# Substitutions in a nanobody against a pectinesterase inhibitor domain

The target is a pectinesterase inhibitor domain-containing protein from Buddleja alternifolia.

Target sequence: MAEFKFNYLFLATAAVVLIAASNSPFAAARSYIGVNQFCRTSDYRRICTKMVKNATTWQEASLNAVTATLELAKRIQAVAPLMKPVLDEKLMKTCQDQIDSQVEDIETSFNALKRNDTASIHTRLGAALSNESCQDTVKESGVEFPLAKAFGYLSRHVDNSLAVVLQI

Starting nanobody sequence: DVQLVESGGGLVQPGGSLRLSCAASESISGIRYMAWYRQGPGEQRELVAVISNSGITGYADSVKGRFTISRDNAKNMVYLLMSNLRPEDTAVYYCNRISKRPWGQGTQVTVSS

The predicted pose of the binder on its target:
Amino acid sequence: MAEFKFNYLFLATAAVVLIAASNSPFAAARSYIGVNQFCRTSDYRRICTKMVKNATTWQEASLNAVTATLELAKRIQAVAPLMKPVLDEKLMKTCQDQIDSQVEDIETSFNALKRNDTASIHTRLGAALSNESCQDTVKESGVEFPLAKAFGYLSRHVDNSLAVVLQI
Amino acid sequence: DVQLVESGGGLVQPGGSLRLSCAASESISGIRYMAWYRQGPGEQRELVAVISNSGITGYADSVKGRFTISRDNAKNMVYLLMSNLRPEDTAVYYCNRISKRPWGQGTQVTVSS
């Protein structure tokens, strides 16, 4: 009886101490709890929360997410030609065509968002997500992929934009 | 490419249940998002439910707690279990892989007393 009460009191005391000391753990728990409401179903919640910033509405979250995705895609598009010394002409064309198509799809979805054309937003972001011809072709060739991390980040950004706009 | 055929619609009384099916002609295991949309008379098509290939689901507020989306990648099937149906759920329901592909024929759901 006393041992059980003593153990329960220790657990309750430890819980109270964790709660009371939680201004720092509350800041860490706020970061964890601070996953933006539009990112709860994302597979990449930390990236998603950065993309949507402090958005409190669907429109704001969607605009912020798609804007971040478009900016990343355009940066990758701008530096993609630097892969030429590593990728042969065929691989280079495949990878350039992918990023060019993805920029176009993401930009089209951004413009559709401004018109509240949600079906077009979904299908254009879906096209951008499913376009992995560069990654697949480079993997098959066995060549080291010089922008692998950047293309990976773009894929996660597109996925997050979809998670936000799909209201998941 | 992948063809999607919706079925399982019908006439049901308020409070009733239906299970919609979406049969894919090819593997869906690599398809990131599968979704159900609906369109009522004179209305825009709206998202109803979505499921990722990892099983994460999302629902429109109007159907939360009443509808359940699922996918069976082994059978190339997507399902929408609809319960506690209301007259405002009356619509043509469409399955979609969330891509540029055209919409299918859909399946009619009518909720009427």
């Amino acid at each position: 009886m006393a041992e059980f009460k003593f153990n329960y009191l220790f657990l309750a005391t430890a819980a109270v101490v964790l709660i009371a000391a939680s201004n720092s753990p509350f800041a860490a728990a706020r970061s964890y709890i601070g996953v933006n409401q539009f990112c709860r179903t994302s597979d990449y919640r930390r990236i998603c929360t950065k993309m949507v910033k402090n958005a409190t509405t669907w429109q704001e979250a969607s605009l912020n997410a798609v804007t971040a995705t478009l900016e990343l895609a355009k940066r990758i598009q701008a530096v993609a030609p630097l892969m030429k010394p590593v990728l042969d002409e065929k691989l280079m064309k495949t990878c350039q065509d992918q990023i060019d198509s993805q920029v176009e799809d993401i930009e089209t979805s951004f413009n559709a968002l401004k018109r509240n054309d949600t079906a077009s937003i979904h299908t254009r972001l879906g096209a951008a997500l499913s376009n992995e011809s560069c990654q697949d072709t480079v993997k098959e060739s066995g060549v080291e992929f010089p922008l692998a991390k950047a293309f990976g980040y773009l894929s996660r950004h597109v996925d997050n934009s979809l998670a936000v706009v799909l209201q998941i | 490419d992948v063809q999607l055929v919706e079925s399982g619609g019908g006439l049901v009384q308020p409070g009733g249940s239906l299970r919609l099916s979406c049969a894919a002609s090819e593997s869906i295991s690599g398809i990131r998002y599968m979704a159900w949309y609906r369109q009522g008379p004179g209305e825009q098509r709206e998202l109803v439910a979505v499921i990722s290939n990892s099983g994460i689901t999302g629902y429109a507020d109007s159907v939360k707690g009443r509808f359940t989306i699922s996918r069976d990648n082994a059978k190339n099937m997507v399902y929408l279990l609809m319960s506690n149906l209301r007259p405002e759920d009356t619509a043509v329901y469409y399955c979609n892989r969330i891509s540029k592909r055209p919409w299918g024929q859909g399946t009619q759901v009518t909720v009427s007393s």

All structures and changes in binding described here are computed, not measured.

## CDR3 and its neighbouring loops

Design 1 makes S99→A and K100→R in the binder's CDR3 (numbering is sequential along each chain), and is predicted to harm binding. In the starting baseline, K100 forms a salt bridge with target D105 and lies against A127 and the like-charged R124. Arginine keeps the charge, but the variant cannot be placed reliably, leaving the loss unexplained.

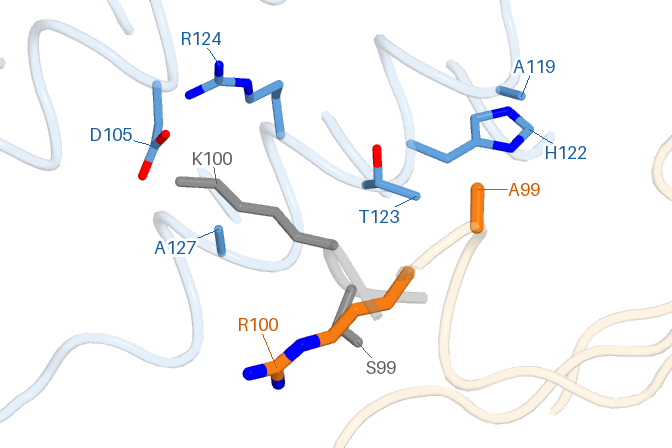
K100→R and S99→A laid onto the baseline pose, with old side chains gray, new ones orange, and target residues including D105, T123 and R124 blue. Only one of the repeated predictions is pictured each time, with dashes for its possible hydrogen bonds; the discussion ignores those that don't recur across predictions.

Design 2 combines R32→K in CDR1 with K100→W, and predicted binding moves upward. K32 preserves the salt bridges to target D43 and D159. W100 gives up the D105 bridge, rests against target R124 and forms a backbone hydrogen bond with T123. Removing a positive charge beside R124 may help, although neither substitution is isolated. Both enter the baseline.

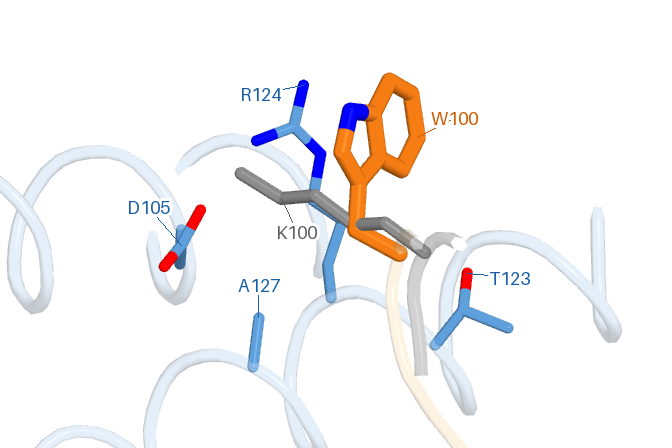
K100→W with target D105, T123, R124 and A127.

Design 3 introduces Y33→S in CDR1 with I56→R and G58→I in CDR2. The computed effect on binding is a large reduction. In the baseline, Y33 covers target L162 and L166, and I56 meets target T41. No reliable pose emerges, so lost hydrophobic contact is only a possible cause.

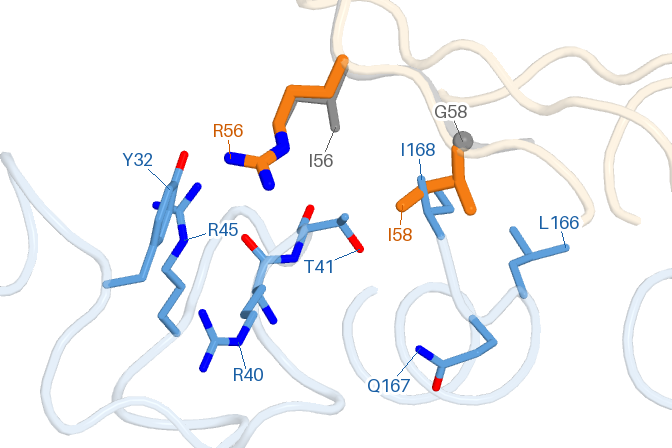
I56→R and G58→I laid onto the baseline pose, with target R40, T41 and I168.

With S99→G and W100→K in design 4, binding is expected to decrease. The restored lysine finds no steady partner, and the tryptophan's contacts with target T123 and R124 disappear, although binder R101 now meets T123. Glycine may also loosen the loop. Design 2 remains the baseline.

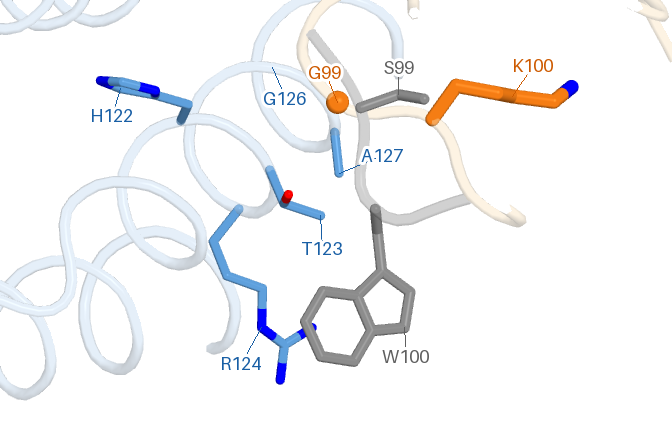
S99→G and W100→K with target T123, R124, G126 and A127.

In design 5, S99→T and W100→F are predicted to benefit binding. T99, like serine, only grazes the target. F100 keeps the backbone bond to target T123 and lies against A127 as well as R124, suggesting that the smaller ring fits this helical surface better, though threonine may contribute. Both substitutions are carried forward.

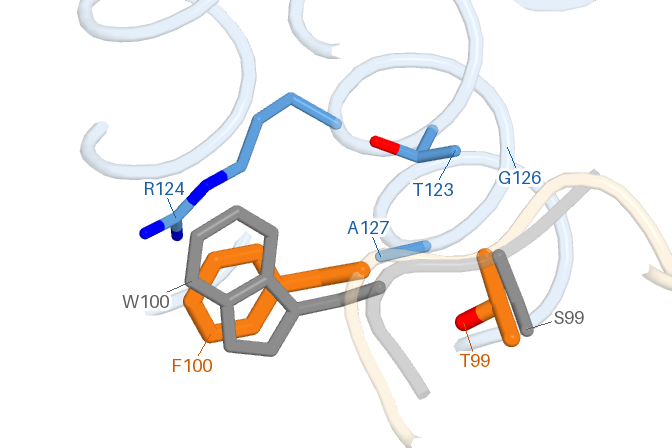
W100→F and S99→T with target T123, R124, G126 and A127.

Design 6 pairs N96→R with F100→Y, both in CDR3, and modelled binding moves sharply downward. The pose shifts: Y100 touches target T123 without the backbone bond and leaves R124 and A127, while R96 stays marginal. In the binder's framework, Y37 loses target A119 and W103 loses target T123. Either enlarged side chain could drive the shift.

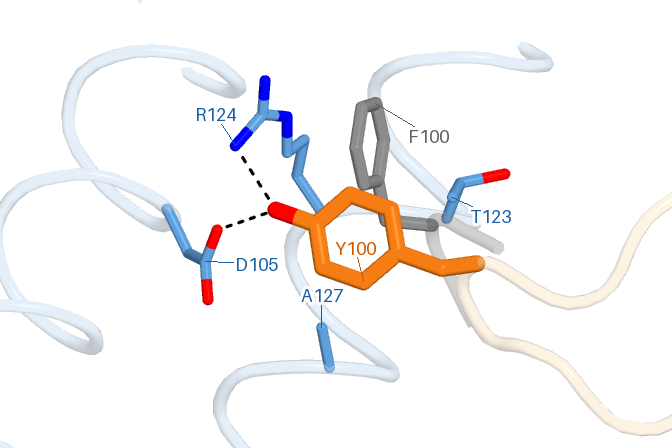
F100→Y with target D105, T123, R124 and A127.

## CDR1 and the surface around target D159

Design 7 makes Y33→W and F100→E. Judged against the baseline, predicted binding is greatly reduced. W33 retains target L162 and L166, adding A163 and a hydrogen bond to D159. E100, however, contacts only target T123, and binder Y37 and L47 lose their hold on target H122. A carboxylate may be a poor replacement for the ring, even near an arginine.

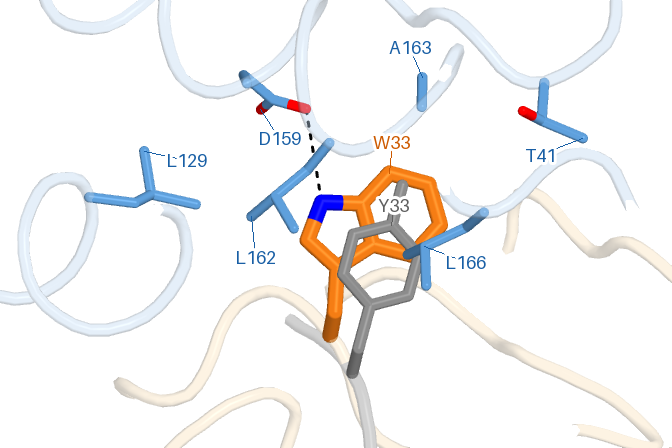
Y33→W with target D159, L162, A163 and L166.

With K32→A and the CDR2 substitution Y59→I in design 8, binding is expected to fall steeply. The variant has no dependable pose. Alanine cannot form lysine's salt bridges to target D43 and D159, a plausible cause given that binder Y59 only brushes target I168.

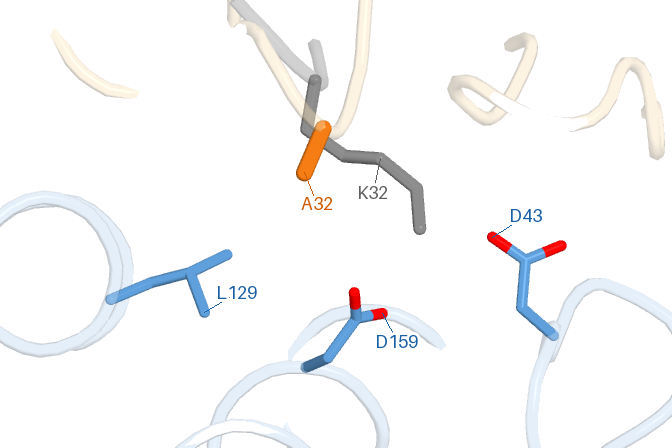
K32→A with target D43, L129 and D159.

In design 9, K32→H and the CDR3 substitution I98→T are predicted to be very harmful to binding. Histidine is mostly uncharged at neutral pH and probably pairs poorly with the target aspartates. Threonine offers less nonpolar surface where I98 meets target H122 and L162. The variant's placement is too uncertain to confirm either explanation.

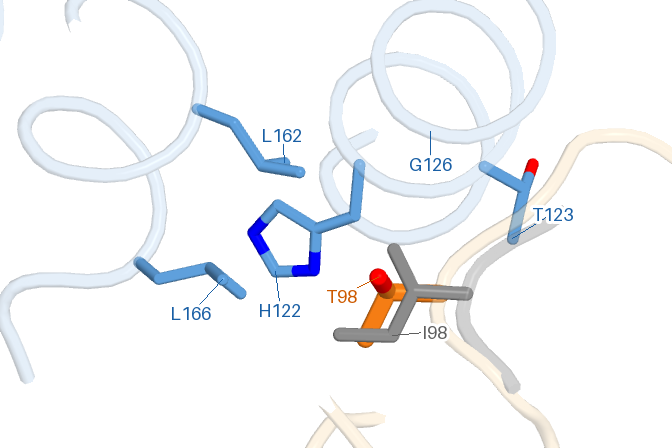
I98→T laid onto the baseline pose, with target H122, L162 and L166.

## The CDR2 edge and the helices facing CDR3

Design 10 carries I56→L and F100→M, and the computed direction of binding is strongly downward. L56 sits more firmly against target T41, but M100 makes no lasting contact, and the framework's contacts with target A119 and T123 are lost. A flexible hydrophobic chain seems unable to replace the flat ring.

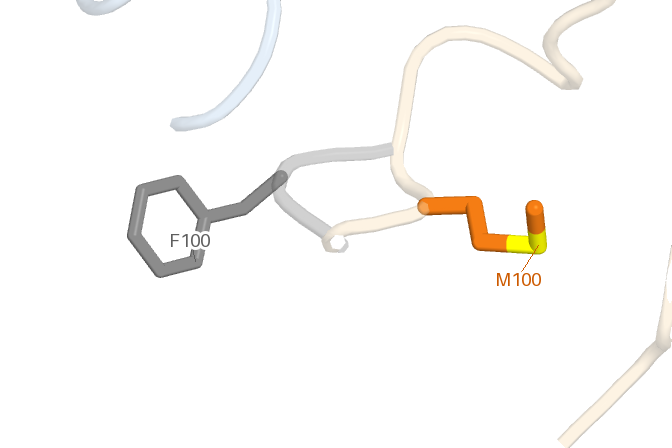
F100→M with the baseline binder laid onto the new pose and no target residue close enough to draw.

Design 11 combines G58→S, I98→L and F100→K. The predicted effect is a large reduction in binding. S58 gains hydrogen bonds to target Q167 and the L166 backbone. K100 bridges to target D105, but loses the T123 backbone bond and returns positive charge to the vicinity of R124. Target H122 also loses its contacts with binder Y37 and residue 98. These costs apparently outweigh the new polar bonds.

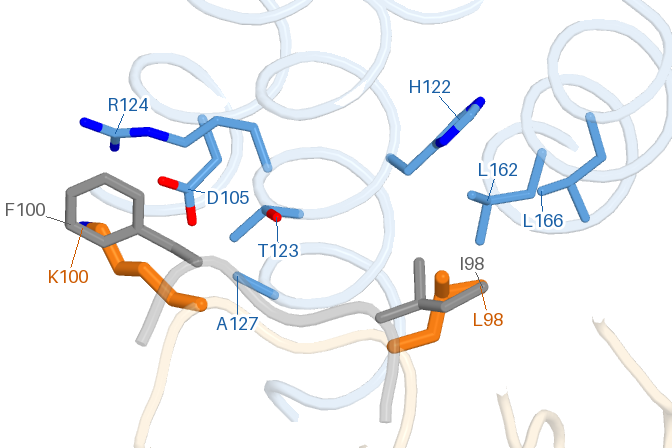
I98→L and F100→K with target D105, H122, R124 and L162.

With G58→D and F100→H in design 12, binding is expected to drop far below the baseline. D58 gains a salt bridge to target R40 and H100 retains phenylalanine's contacts, while binder W103 leaves target T123. The contacts do not explain so large a loss.

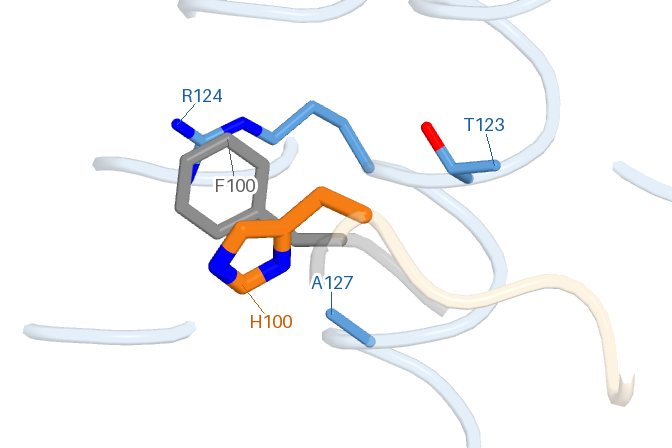
F100→H with target T123, R124 and A127.

In design 13, Y59→D and I98→G are modelled as severely detrimental to binding, and no trustworthy pose is found. Glycine removes the side chain that meets target H122 and L162 and may make CDR3 too mobile, although the new charge in CDR2 could also matter.

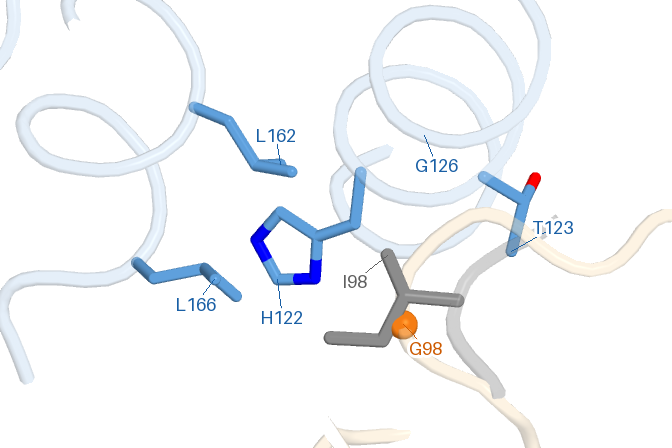
I98→G laid onto the baseline pose, with target H122, L162 and L166.

Design 14 makes T99→Q and F100→Y, and predicted binding moves downward. Q99 reaches target G126 and hydrogen-bonds to S130. Y100 keeps the backbone bond but no longer lies against target R124 and A127, and binder W103 loses target T123. The lost packing may count for more than the added bond. Design 5 is still the baseline.

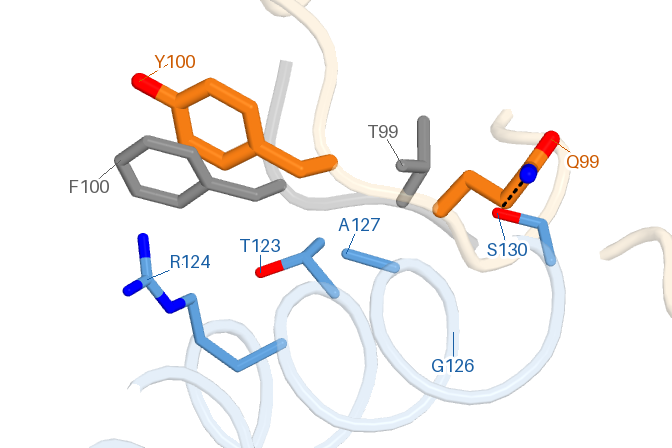
F100→Y and T99→Q with target T123, R124, G126, A127 and S130.

Design 15 introduces S52→T and I56→V in CDR2 together with I98→L. The computed effect on binding is an improvement. Neither CDR2 residue holds a steady contact. L98 trades target H122 and L162 for L166 and a backbone hydrogen bond with A127, while binder Y33 gains target L129 and a hydrogen bond to D159. The interface may be better seated, but leucine, also present in design 11, cannot be credited alone. All three substitutions are kept.

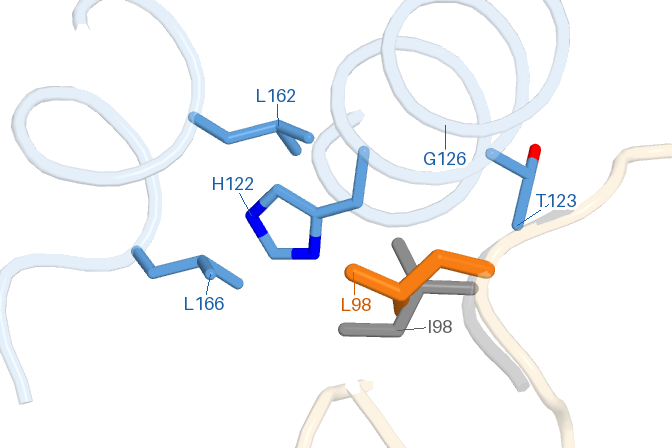
I98→L with target H122, T123, G126, L162 and L166.

## The interface as a whole

Design 15 is the best overall, with predicted binding far better than the start. It carries R32→K, S52→T, I56→V, I98→L, S99→T and K100→F.

Final sequence: DVQLVESGGGLVQPGGSLRLSCAASESISGIKYMAWYRQGPGEQRELVAVITNSGVTGYADSVKGRFTISRDNAKNMVYLLMSNLRPEDTAVYYCNRLTFRPWGQGTQVTVSS

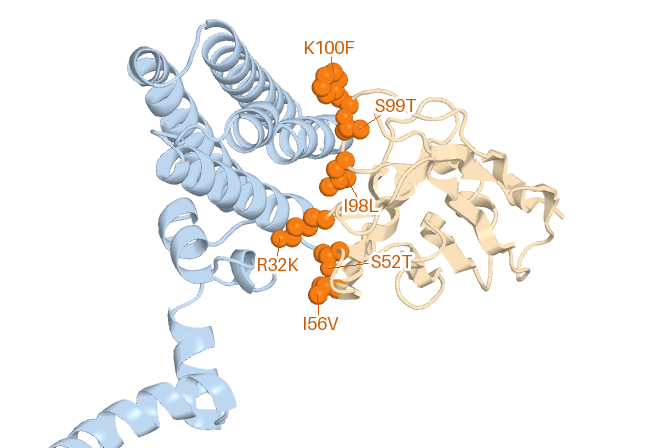
The final complex, with the target pale blue, the binder pale orange and side chains that differ from the start as orange spheres.

Because substitutions always come in groups, preferences at single positions are inferences. In CDR1, the predictions favor a positive side chain at 32 to pair with target D43 and D159, and tyrosine at 33 over target L129, L162 and L166. In CDR3, they favor leucine or isoleucine at 98, a small residue such as threonine at 99, and phenylalanine at 100, with its ring against target R124 and A127 and its backbone bonded to T123. Framework residues Y37, L47 and W103 complete the interface around target A119, H122 and T123.

The predictions disfavor designs that neutralize binder position 32, shrink 33 or 98, or replace F100 with a charged, more polar or flexible side chain. They also weigh against new salt bridges or hydrogen bonds that come at the expense of CDR3 packing or framework contacts.